A tyrosine at the end of a helix, followed by a loop of leucines and prolines, is the landmark of this site on an aminotransferase-like plant mobile domain-containing protein. Other hydrophobic side chains and several aspartates lie nearby. The binder is a 122-residue nanobody.

Target, possibly one domain of the full protein: MNIFYLDKDPKTCAEMHLDKHVVKMIIEYGQLMSTAHRLLDGQMYIDKTANGRSIKRWRVGDDLEDILMKASHINHPSAIWTRANRQNYIWLYRMWAYLCKEYTYRYGKIHSVETRLYQALYLPPLNIVDGQFYPPTPAMPDDCKIQNNSLASYHKYYIEHKKHFAKWTKRDVPLWFTEGLNTHNANL

Starting nanobody: QVQLQESGGGLVQAGGSLRLSCAASGTSFIRLIDGWYRQAPGKERELVASIDIWGFTEYADSVKGRFTISRDNAKNTVYLQMNSLKPEDTAVYYCAVEVRRSYRTRPVYTYWGQGTQVTVSS

A model of the two together, with the target as the first chain:
């Protein structure tokens, strides 16, 4: 579960998602923001899995209860980043909203998660603290992590780990990807 | 429930400036997005500028660098500063607000002002 920080601008970032990530990440970003709402504004309770094991869940107890996804991966760096402060959440929401538009542009239909969550996620959790935006915490394999550079880390992750299925329908391939791929191939 | 009153329109020569104001009144609500729209005769209404609850702005390409949207929350008023006006900016300008009745409810409502005429002569 990664927040693919491909550009500082949320619209440009969404447009740079490869085709498979446009489809997949609408769900996962919706999950991150749903988890932020449940952890910050909800109440924890103990429930049971299908196998009868105890699991922590969070209920919000209002209009969003049946709309938000269940809280999951609460200790993951991307989940922590999403709820860390209001500006992080708002940036992710904007990028996610552009990604939903990108899905419709590339595939000609509306993603079901957009229909479910678009309005519900617009306002951040009521109890989220204020703060300054900082780039998403790198959550990819360590060989792609560039110290203090989320953008370069996610570019490297695309170039080195996603090249085999990276496609951009109706969009130009990002220049950093083409140039980075040429450099990477030359060093092999 | 929400009433919007535009002011500041009028006649101005090309290259001039105007400042539109949109004052909101009514019952309590959460303002999500404030916007300025315009409609010239025979054309569809178009978004000119918007500012959301967090301060993020968007502009139509035709007005970027010339128009600035701003908000004064204490006066419950949204402004559109229009500089370097062109004859093609001539239109009726409408303010609109998208609101929710409470923080966590889903329904979003849009309210419109009556419009103010802006005429730019060559």
């Amino acid at each position: 579960m990664n927040i693919f920080y491909l550009d500082k601008d949320p619209k440009t970032c969404a447009e740079m998602h490869l085709d498979k990530h446009v489809v997949k990440m609408i769900i996962e970003y919706g999950q991150l923001m749903s988890t932020a709402h449940r952890l910050l504004d909800g109440q924890m309770y103990i429930d049971k899995t299908a196998n009868g094991r105890s699991i922590k869940r969070w209920r919000v107890g209002d209009d969003l209860e049946d709309i938000l996804m269940k809280a999951s991966h609460i200790n993951h760096p991307s989940a922590i980043w999403t709820r860390a402060n209001r500006q992080n959440y708002i940036w992710l929401y904007r990028m996610w909203a552009y990604l939903c538009k990108e899905y419709t542009y590339r595939y000609g239909k509306i993603h079901s998660v957009e229909t479910r969550l678009y309005q519900a996620l617009y306002l951040p959790p009521l109890n989220i603290v204020d703060g300054q935006f900082y780039p998403p915490t790198p959550a990819m394999p360590d060989d792609c992590k560039i110290q203090n550079n989320s953008l370069a880390s996610y570019h490297k992750y695309y170039i080195e780990h996603k090249k085999h299925f990276a496609k951009w329908t109706k969009r130009d391939v990002p220049l950093w990807f083409t140039e980075g791929l040429n450099t990477h191939n030359a060093n092999l | 429930q929400v009433q919007l009153q535009e002011s500041g329109g009028g006649l101005v020569q090309a290259g001039g400036s105007l400042r539109l104001s949109c004052a909101a009144s009514g019952t309590s609500f959460i303002r999500l997005i404030d916007g300025w729209y315009r409609q010239a005769p025979g054309k569809e209404r178009e978004l000119v500028a918007s500012i959301d609850i967090w301060g993020f702005t968007e502009y139509a390409d035709s007005v970027k660098g010339r128009f600035t949207i701003s908000r004064d929350n204490a006066k419950n008023t949204v402004y559109l500063q229009m500089n370097s006006l062109k004859p093609e900016d001539t239109a009726v300008y409408y303010c609109a607000v998208e609101v929710r009745r409470s923080y966590r409810t889903r329904p979003v409502y849009t309210y419109w002002g009556q419009g103010t005429q802006v005429t730019v002569s060559s």

Every structure here is computed, and every gain or loss is an estimate rather than a measurement. Numbering runs sequentially along each chain, not by an antibody scheme. Each candidate makes one or more swaps in the incumbent, the best nanobody so far, and is compared with it.

Initially, the nanobody's CDR1 and CDR2 loops meet the target's landmark Y122 and neighbouring L123. CDR2 also covers target I90, while CDR3 reaches from target L126 to the acidic D41 and D62.

The first candidate carries F56Q in CDR2, where the phenylalanine rests against target I90 and R94. The modelled interface deteriorates, and the nanobody can no longer be placed reliably. A flexible, polar amide is probably a poor substitute for a ring lying against isoleucine and the long stem of arginine.

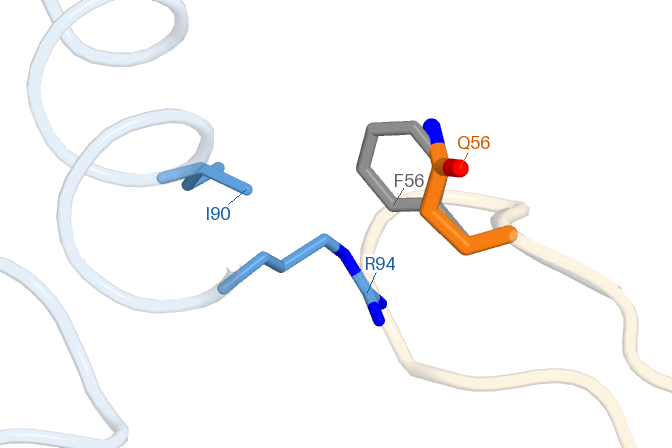
F56Q is overlaid on the earlier pose near target I90 and R94, with the old side chain gray, the new one orange and target residues blue. Dashes in these pictures mark polar contacts in a single prediction; the text follows the consensus of the predictions, so the two can differ.

E58K reverses the charge of a CDR2 glutamate that hydrogen-bonds to target Y98. The result is a predicted loss, with no dependable pose. Lysine cannot accept a hydrogen bond from the tyrosine's hydroxyl, and the nearby target K101 may repel it.

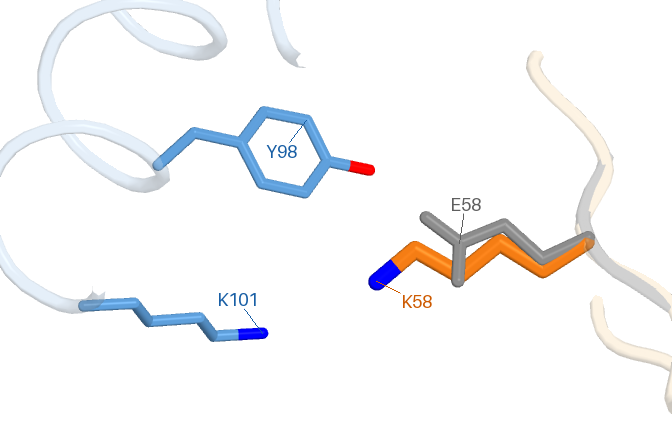
E58K is overlaid on the earlier pose beside target Y98 and K101.

In CDR3, R104 forms salt bridges with target D41 and D62, and the next swap is R104I. This candidate is a much poorer predicted binder, and its placement is uncertain. Isoleucine has neither the reach nor the charge to pair with two carboxylates, which likely explains the damage.

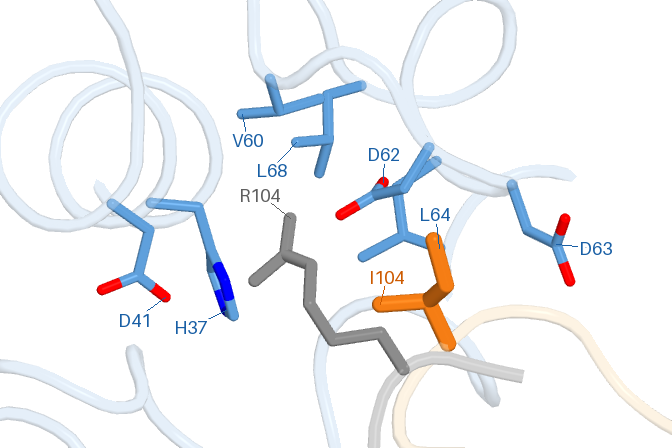
R104I is overlaid on the earlier pose among target residues including D41, D62 and D63.

W54G, Y103W and R104Y come together. W54 contacts target R86, I90 and P124, and R104 holds the aspartates. Y103 lies along target L123, P124 and L126 and hydrogen-bonds to the P124 backbone. The predicted loss is large, leaving no trustworthy pose. Removing R104's charge could be enough, judging from the previous candidate, but the other swaps may contribute.

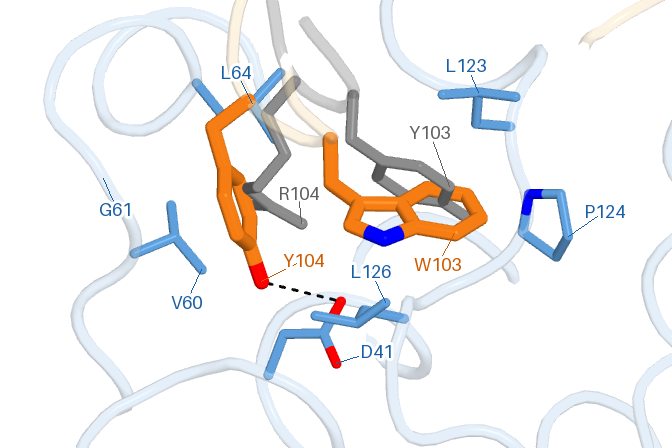
Y103W and R104Y are shown with target residues including D41, L123, P124 and L126.

Another candidate combines L32M, I33W and R100S. In CDR1, L32 sits against target Y122 and L123, while I33 only grazes Y122. R100 leans on target L123 and hydrogen-bonds to the Q119 backbone. The modelled interface deteriorates sharply. Tryptophan may crowd the site and serine may leave a gap, but without a reliable pose the blame cannot be divided.

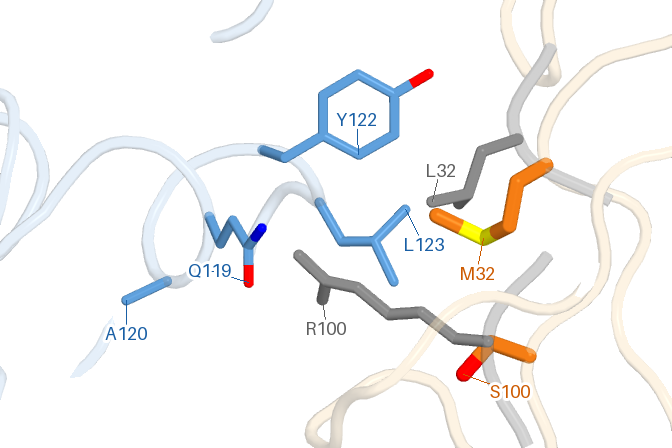
L32M and R100S are shown near target Q119, A120, Y122 and L123.

F56E and R100W replace the ring against target I90 and R94 and the arginine beside target Q119 and L123. A large predicted loss follows, with no settled binding position. Glutamate might in principle pair with R94, but like glutamine it offers I90 little hydrophobic cover. The tryptophan's share is unknown.

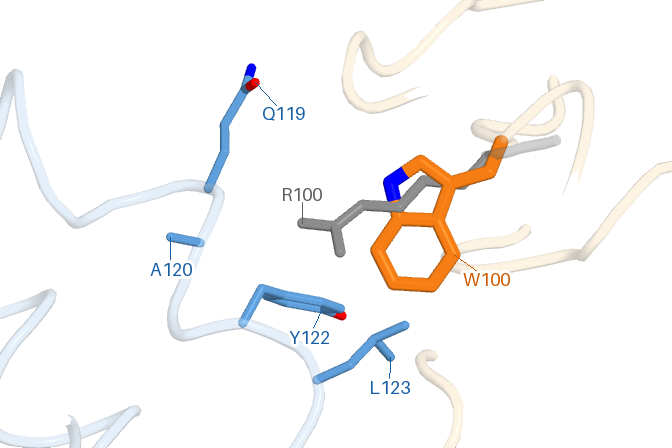
R100W is overlaid on the earlier pose near target Q119, A120, Y122 and L123.

Next, D52E lengthens a CDR2 aspartate that just brushes target Y122, and Y103R replaces the tyrosine along the target's leucine and proline loop. This is a poorer predicted binder, again without a convincing pose. A charged side chain plausibly suits that greasy loop less well, though D52E could also matter.

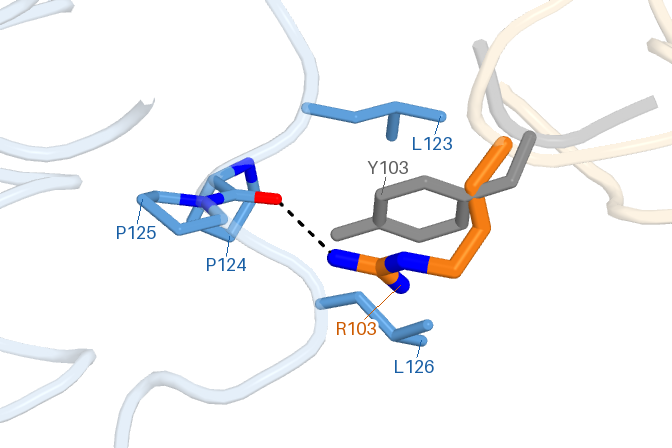
Y103R is shown beside target L123, P124, P125 and L126.

R100I changes the arginine that contacts target L123 and the Q119 backbone, this time with no other swap. The modelled interface improves, and this candidate becomes the incumbent. I100 itself makes only slight contact with L123. Nanobody R106, however, leaves target I67 for L64, and gains hydrogen bonds to target D63, through its own backbone, and to the Q119 backbone. The benefit therefore seems to come from a rearrangement of CDR3.

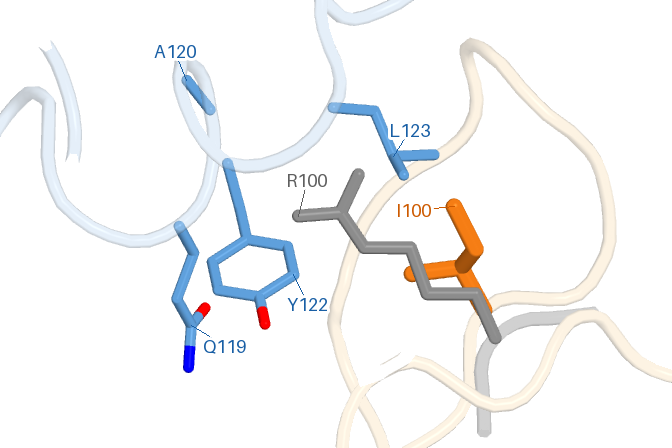
R100I is shown near target Q119, A120, Y122 and L123.

On this background, L32E and I100M replace the leucine against target Y122 and L123 and the isoleucine that skims L123. The predicted loss is large, and the pose becomes uncertain. Burying a carboxylate against hydrophobic side chains is a likely cost, although neither swap is tested alone.

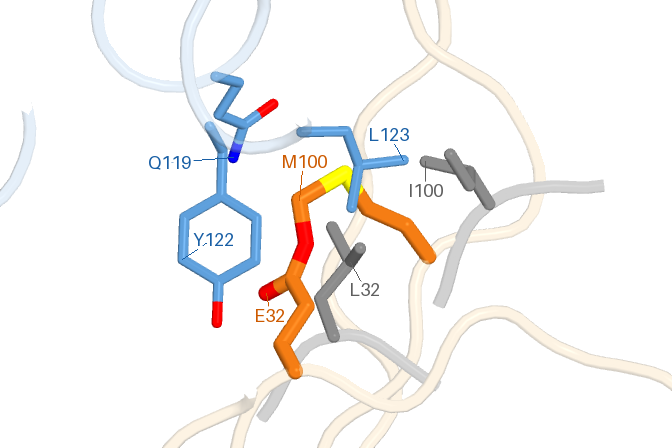
L32E and I100M are shown with target Q119, Y122 and L123.

I33P, Y103F and R106L follow. By now I33 rests on target Y122, and Y103 spans target L123 to L126, still bonded to the P124 backbone. R106 contacts target L64 and A120 and hydrogen-bonds to D63, Q119 and A120. The candidate is a far poorer predicted binder that cannot be confidently positioned. Proline could distort CDR1, and both other swaps remove hydrogen-bonding groups, so several explanations remain open.

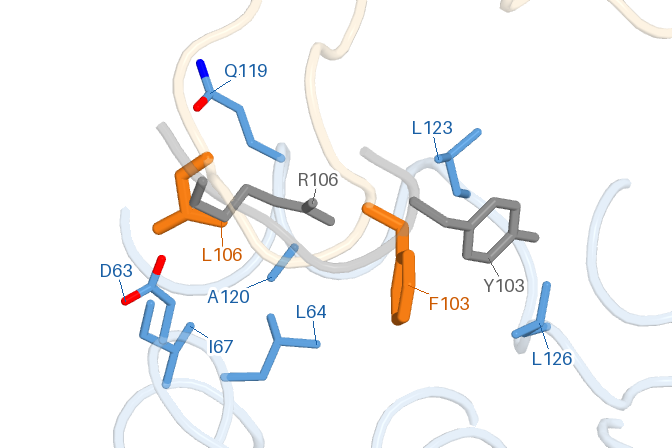
R106L and Y103F are shown with target residues including D63, L64, Q119, L123 and L126.

F56Y adds a hydroxyl to the ring against target I90 and R94. With it come I100T, at the light contact with target L123, and Y103T, along the target's leucine and proline loop. The modelled interface deteriorates badly, with no credible pose. Threonine is probably too short to do Y103's job, and F56Y cannot be judged in this company.

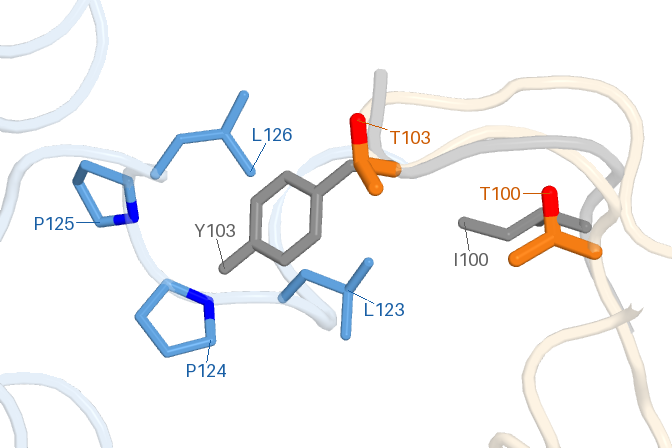
Y103T and I100T are shown beside target L123, P124, P125 and L126.

Y103F alone removes just the hydroxyl from the tyrosine that covers that loop and bonds to the target's P124 backbone. The outcome is a large predicted loss, and the placement is again unreliable. Because the ring remains, the hydroxyl's hydrogen bond appears to be important. This swap could by itself account for the earlier loss with I33P and R106L.

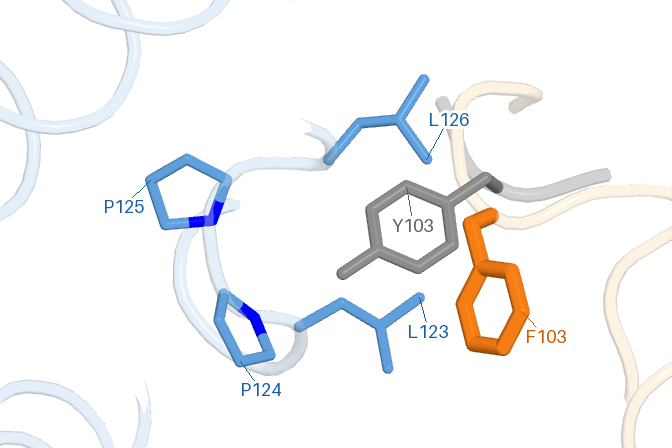
Y103F is shown beside target L123, P124, P125 and L126.

R106V shortens the arginine that engages target D63, L64, Q119 and A120. This candidate is a better predicted binder and takes over as incumbent. Valine keeps the hydrogen bond to D63, which needs only the nanobody's backbone, and nestles against that residue. Nanobody W54 gains contact with target L123, R104 with target V60, and V108 bonds through its backbone to target Q119. A compact side chain may let the surrounding loop settle more closely.

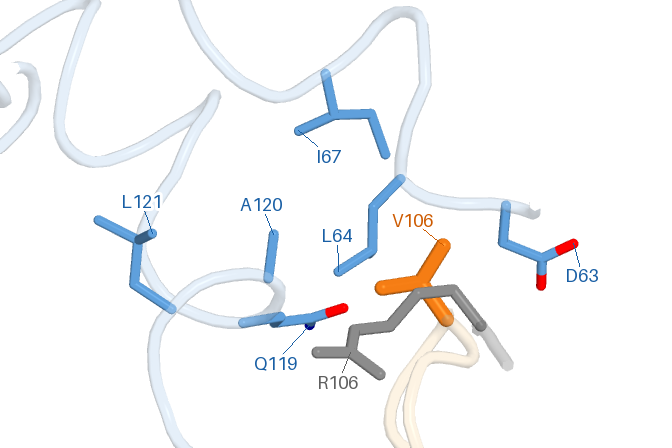
R106V is shown among target D63, L64, I67, Q119, A120 and L121.

In CDR2, I53Y enlarges an isoleucine that currently contacts target L123. The modelled interface deteriorates. Yet Y53 touches both target Y122 and L123, and the backbones of Y53 and L32 each gain a hydrogen bond to Y122. Nanobody R104 loses some close contact with target D62, which may offset these additions, but the contacts do not clearly explain the outcome.

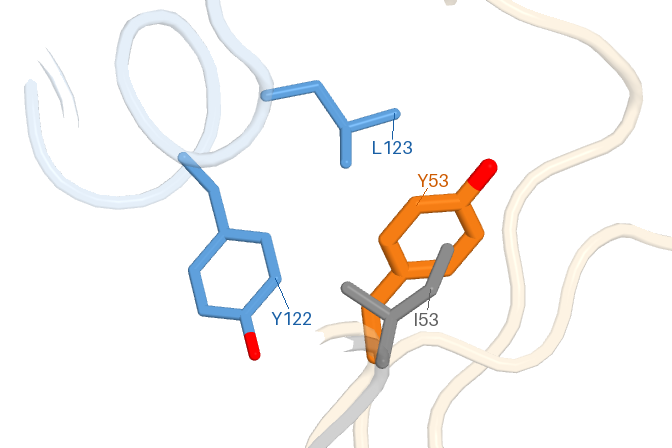
I53Y is shown against target Y122 and L123.

With I53 retained, I100R restores the arginine where isoleucine skims target L123, and T105R replaces a threonine resting on target D63. The pair brings a predicted gain and is carried forward. R100 recovers its contacts with target Q119 and L123, and R105 forms a salt bridge with D63. Nanobody V106 reaches target L64 and I67, and R104 bonds to the target's V60 backbone. A few contacts go, including a hydrogen bond from nanobody D52 to target Y122. The new charge pair is an appealing explanation, but neither swap is isolated, and the best residue at position 100 may depend on its neighbours.

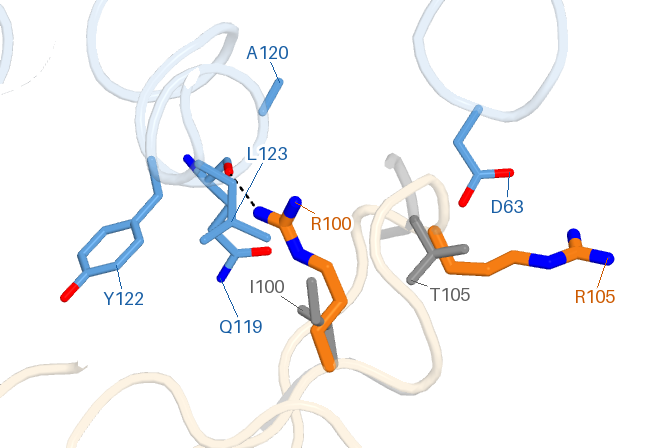
I100R and T105R are shown with target D63, Q119, A120, Y122 and L123.

I53Y returns on this incumbent, where I53 only grazes target Y122 and L123. The candidate is a poorer predicted binder. Y53 makes the same contacts as before, and L32 again gains its backbone bond to Y122. No contact is lost elsewhere, so the cause is unclear. Added contacts alone do not guarantee a predicted gain.

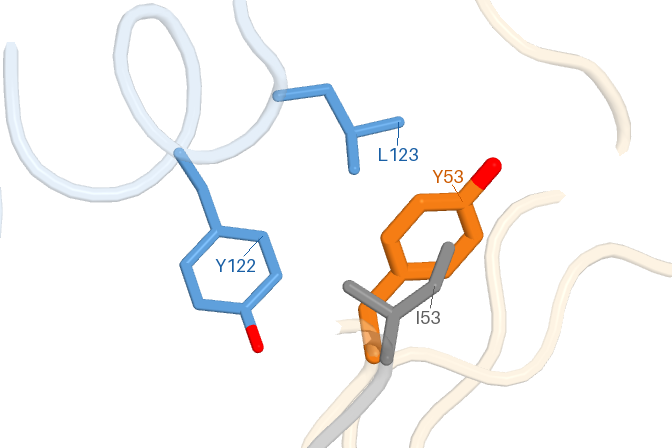
I53Y is shown against target Y122 and L123 in the newer background.

F29V, I53Y and W54F are then combined. F29 has no steady contact with the target, I53 brushes target Y122 and L123, and W54 lies against target R86, I90 and P124. The modelled interface improves, giving a new incumbent. V29 makes no steady contact either, while Y53 engages Y122 and L123 as before. F54 keeps I90 and P124 but trades R86 for Y122. Nanobody D52 regains its bond to Y122, and R104 sits against target D41 again while losing its V60 bond. Perhaps the smaller ring at 54 makes room for tyrosine at 53, though an indirect effect of F29V cannot be excluded.

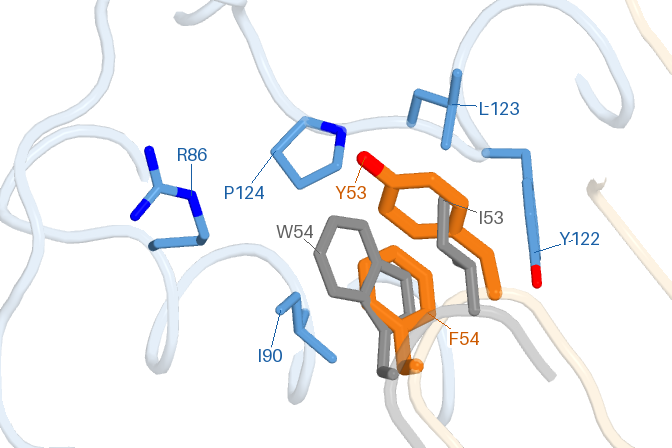
W54F and I53Y are shown with target R86, I90, Y122, L123 and P124.

This design is the best overall, a far better predicted binder than the start, with a confidently modelled interface. It carries F29V, I53Y, W54F, T105R and R106V, with arginine restored at position 100.

Final nanobody: QVQLQESGGGLVQAGGSLRLSCAASGTSVIRLIDGWYRQAPGKERELVASIDYFGFTEYADSVKGRFTISRDNAKNTVYLQMNSLKPEDTAVYYCAVEVRRSYRRVPVYTYWGQGTQVTVSS

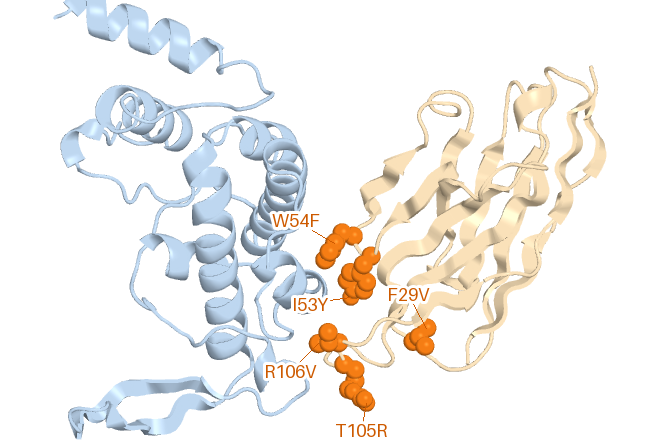
The final complex shows the target in pale blue, the nanobody in pale orange and side chains that differ from the start as orange spheres.

For this target, the predictions favor hydrophobic cover over Y122, L123, P124 and I90, supplied by nanobody L32, Y53, F54 and F56, with D52 adding a hydrogen bond to Y122. Tyrosine at 53 is favored only alongside F29V and W54F. Nanobody position 103 calls for tyrosine, whose ring covers target L123 and L126 while its hydroxyl reaches the P124 backbone.

At the acidic patch, the predictions favor nanobody R104 for target D41 and D62, R105 for D63, and a compact valine at 106 near target L64 and I67. Position 100 accommodates arginine or isoleucine, depending on context. They argue against losing the hydroxyl at 103 or the charge at 104, replacing F56 with glutamine, or putting lysine at 58. Charge at 32 also looks unfavorable, though that evidence comes only from a combined swap.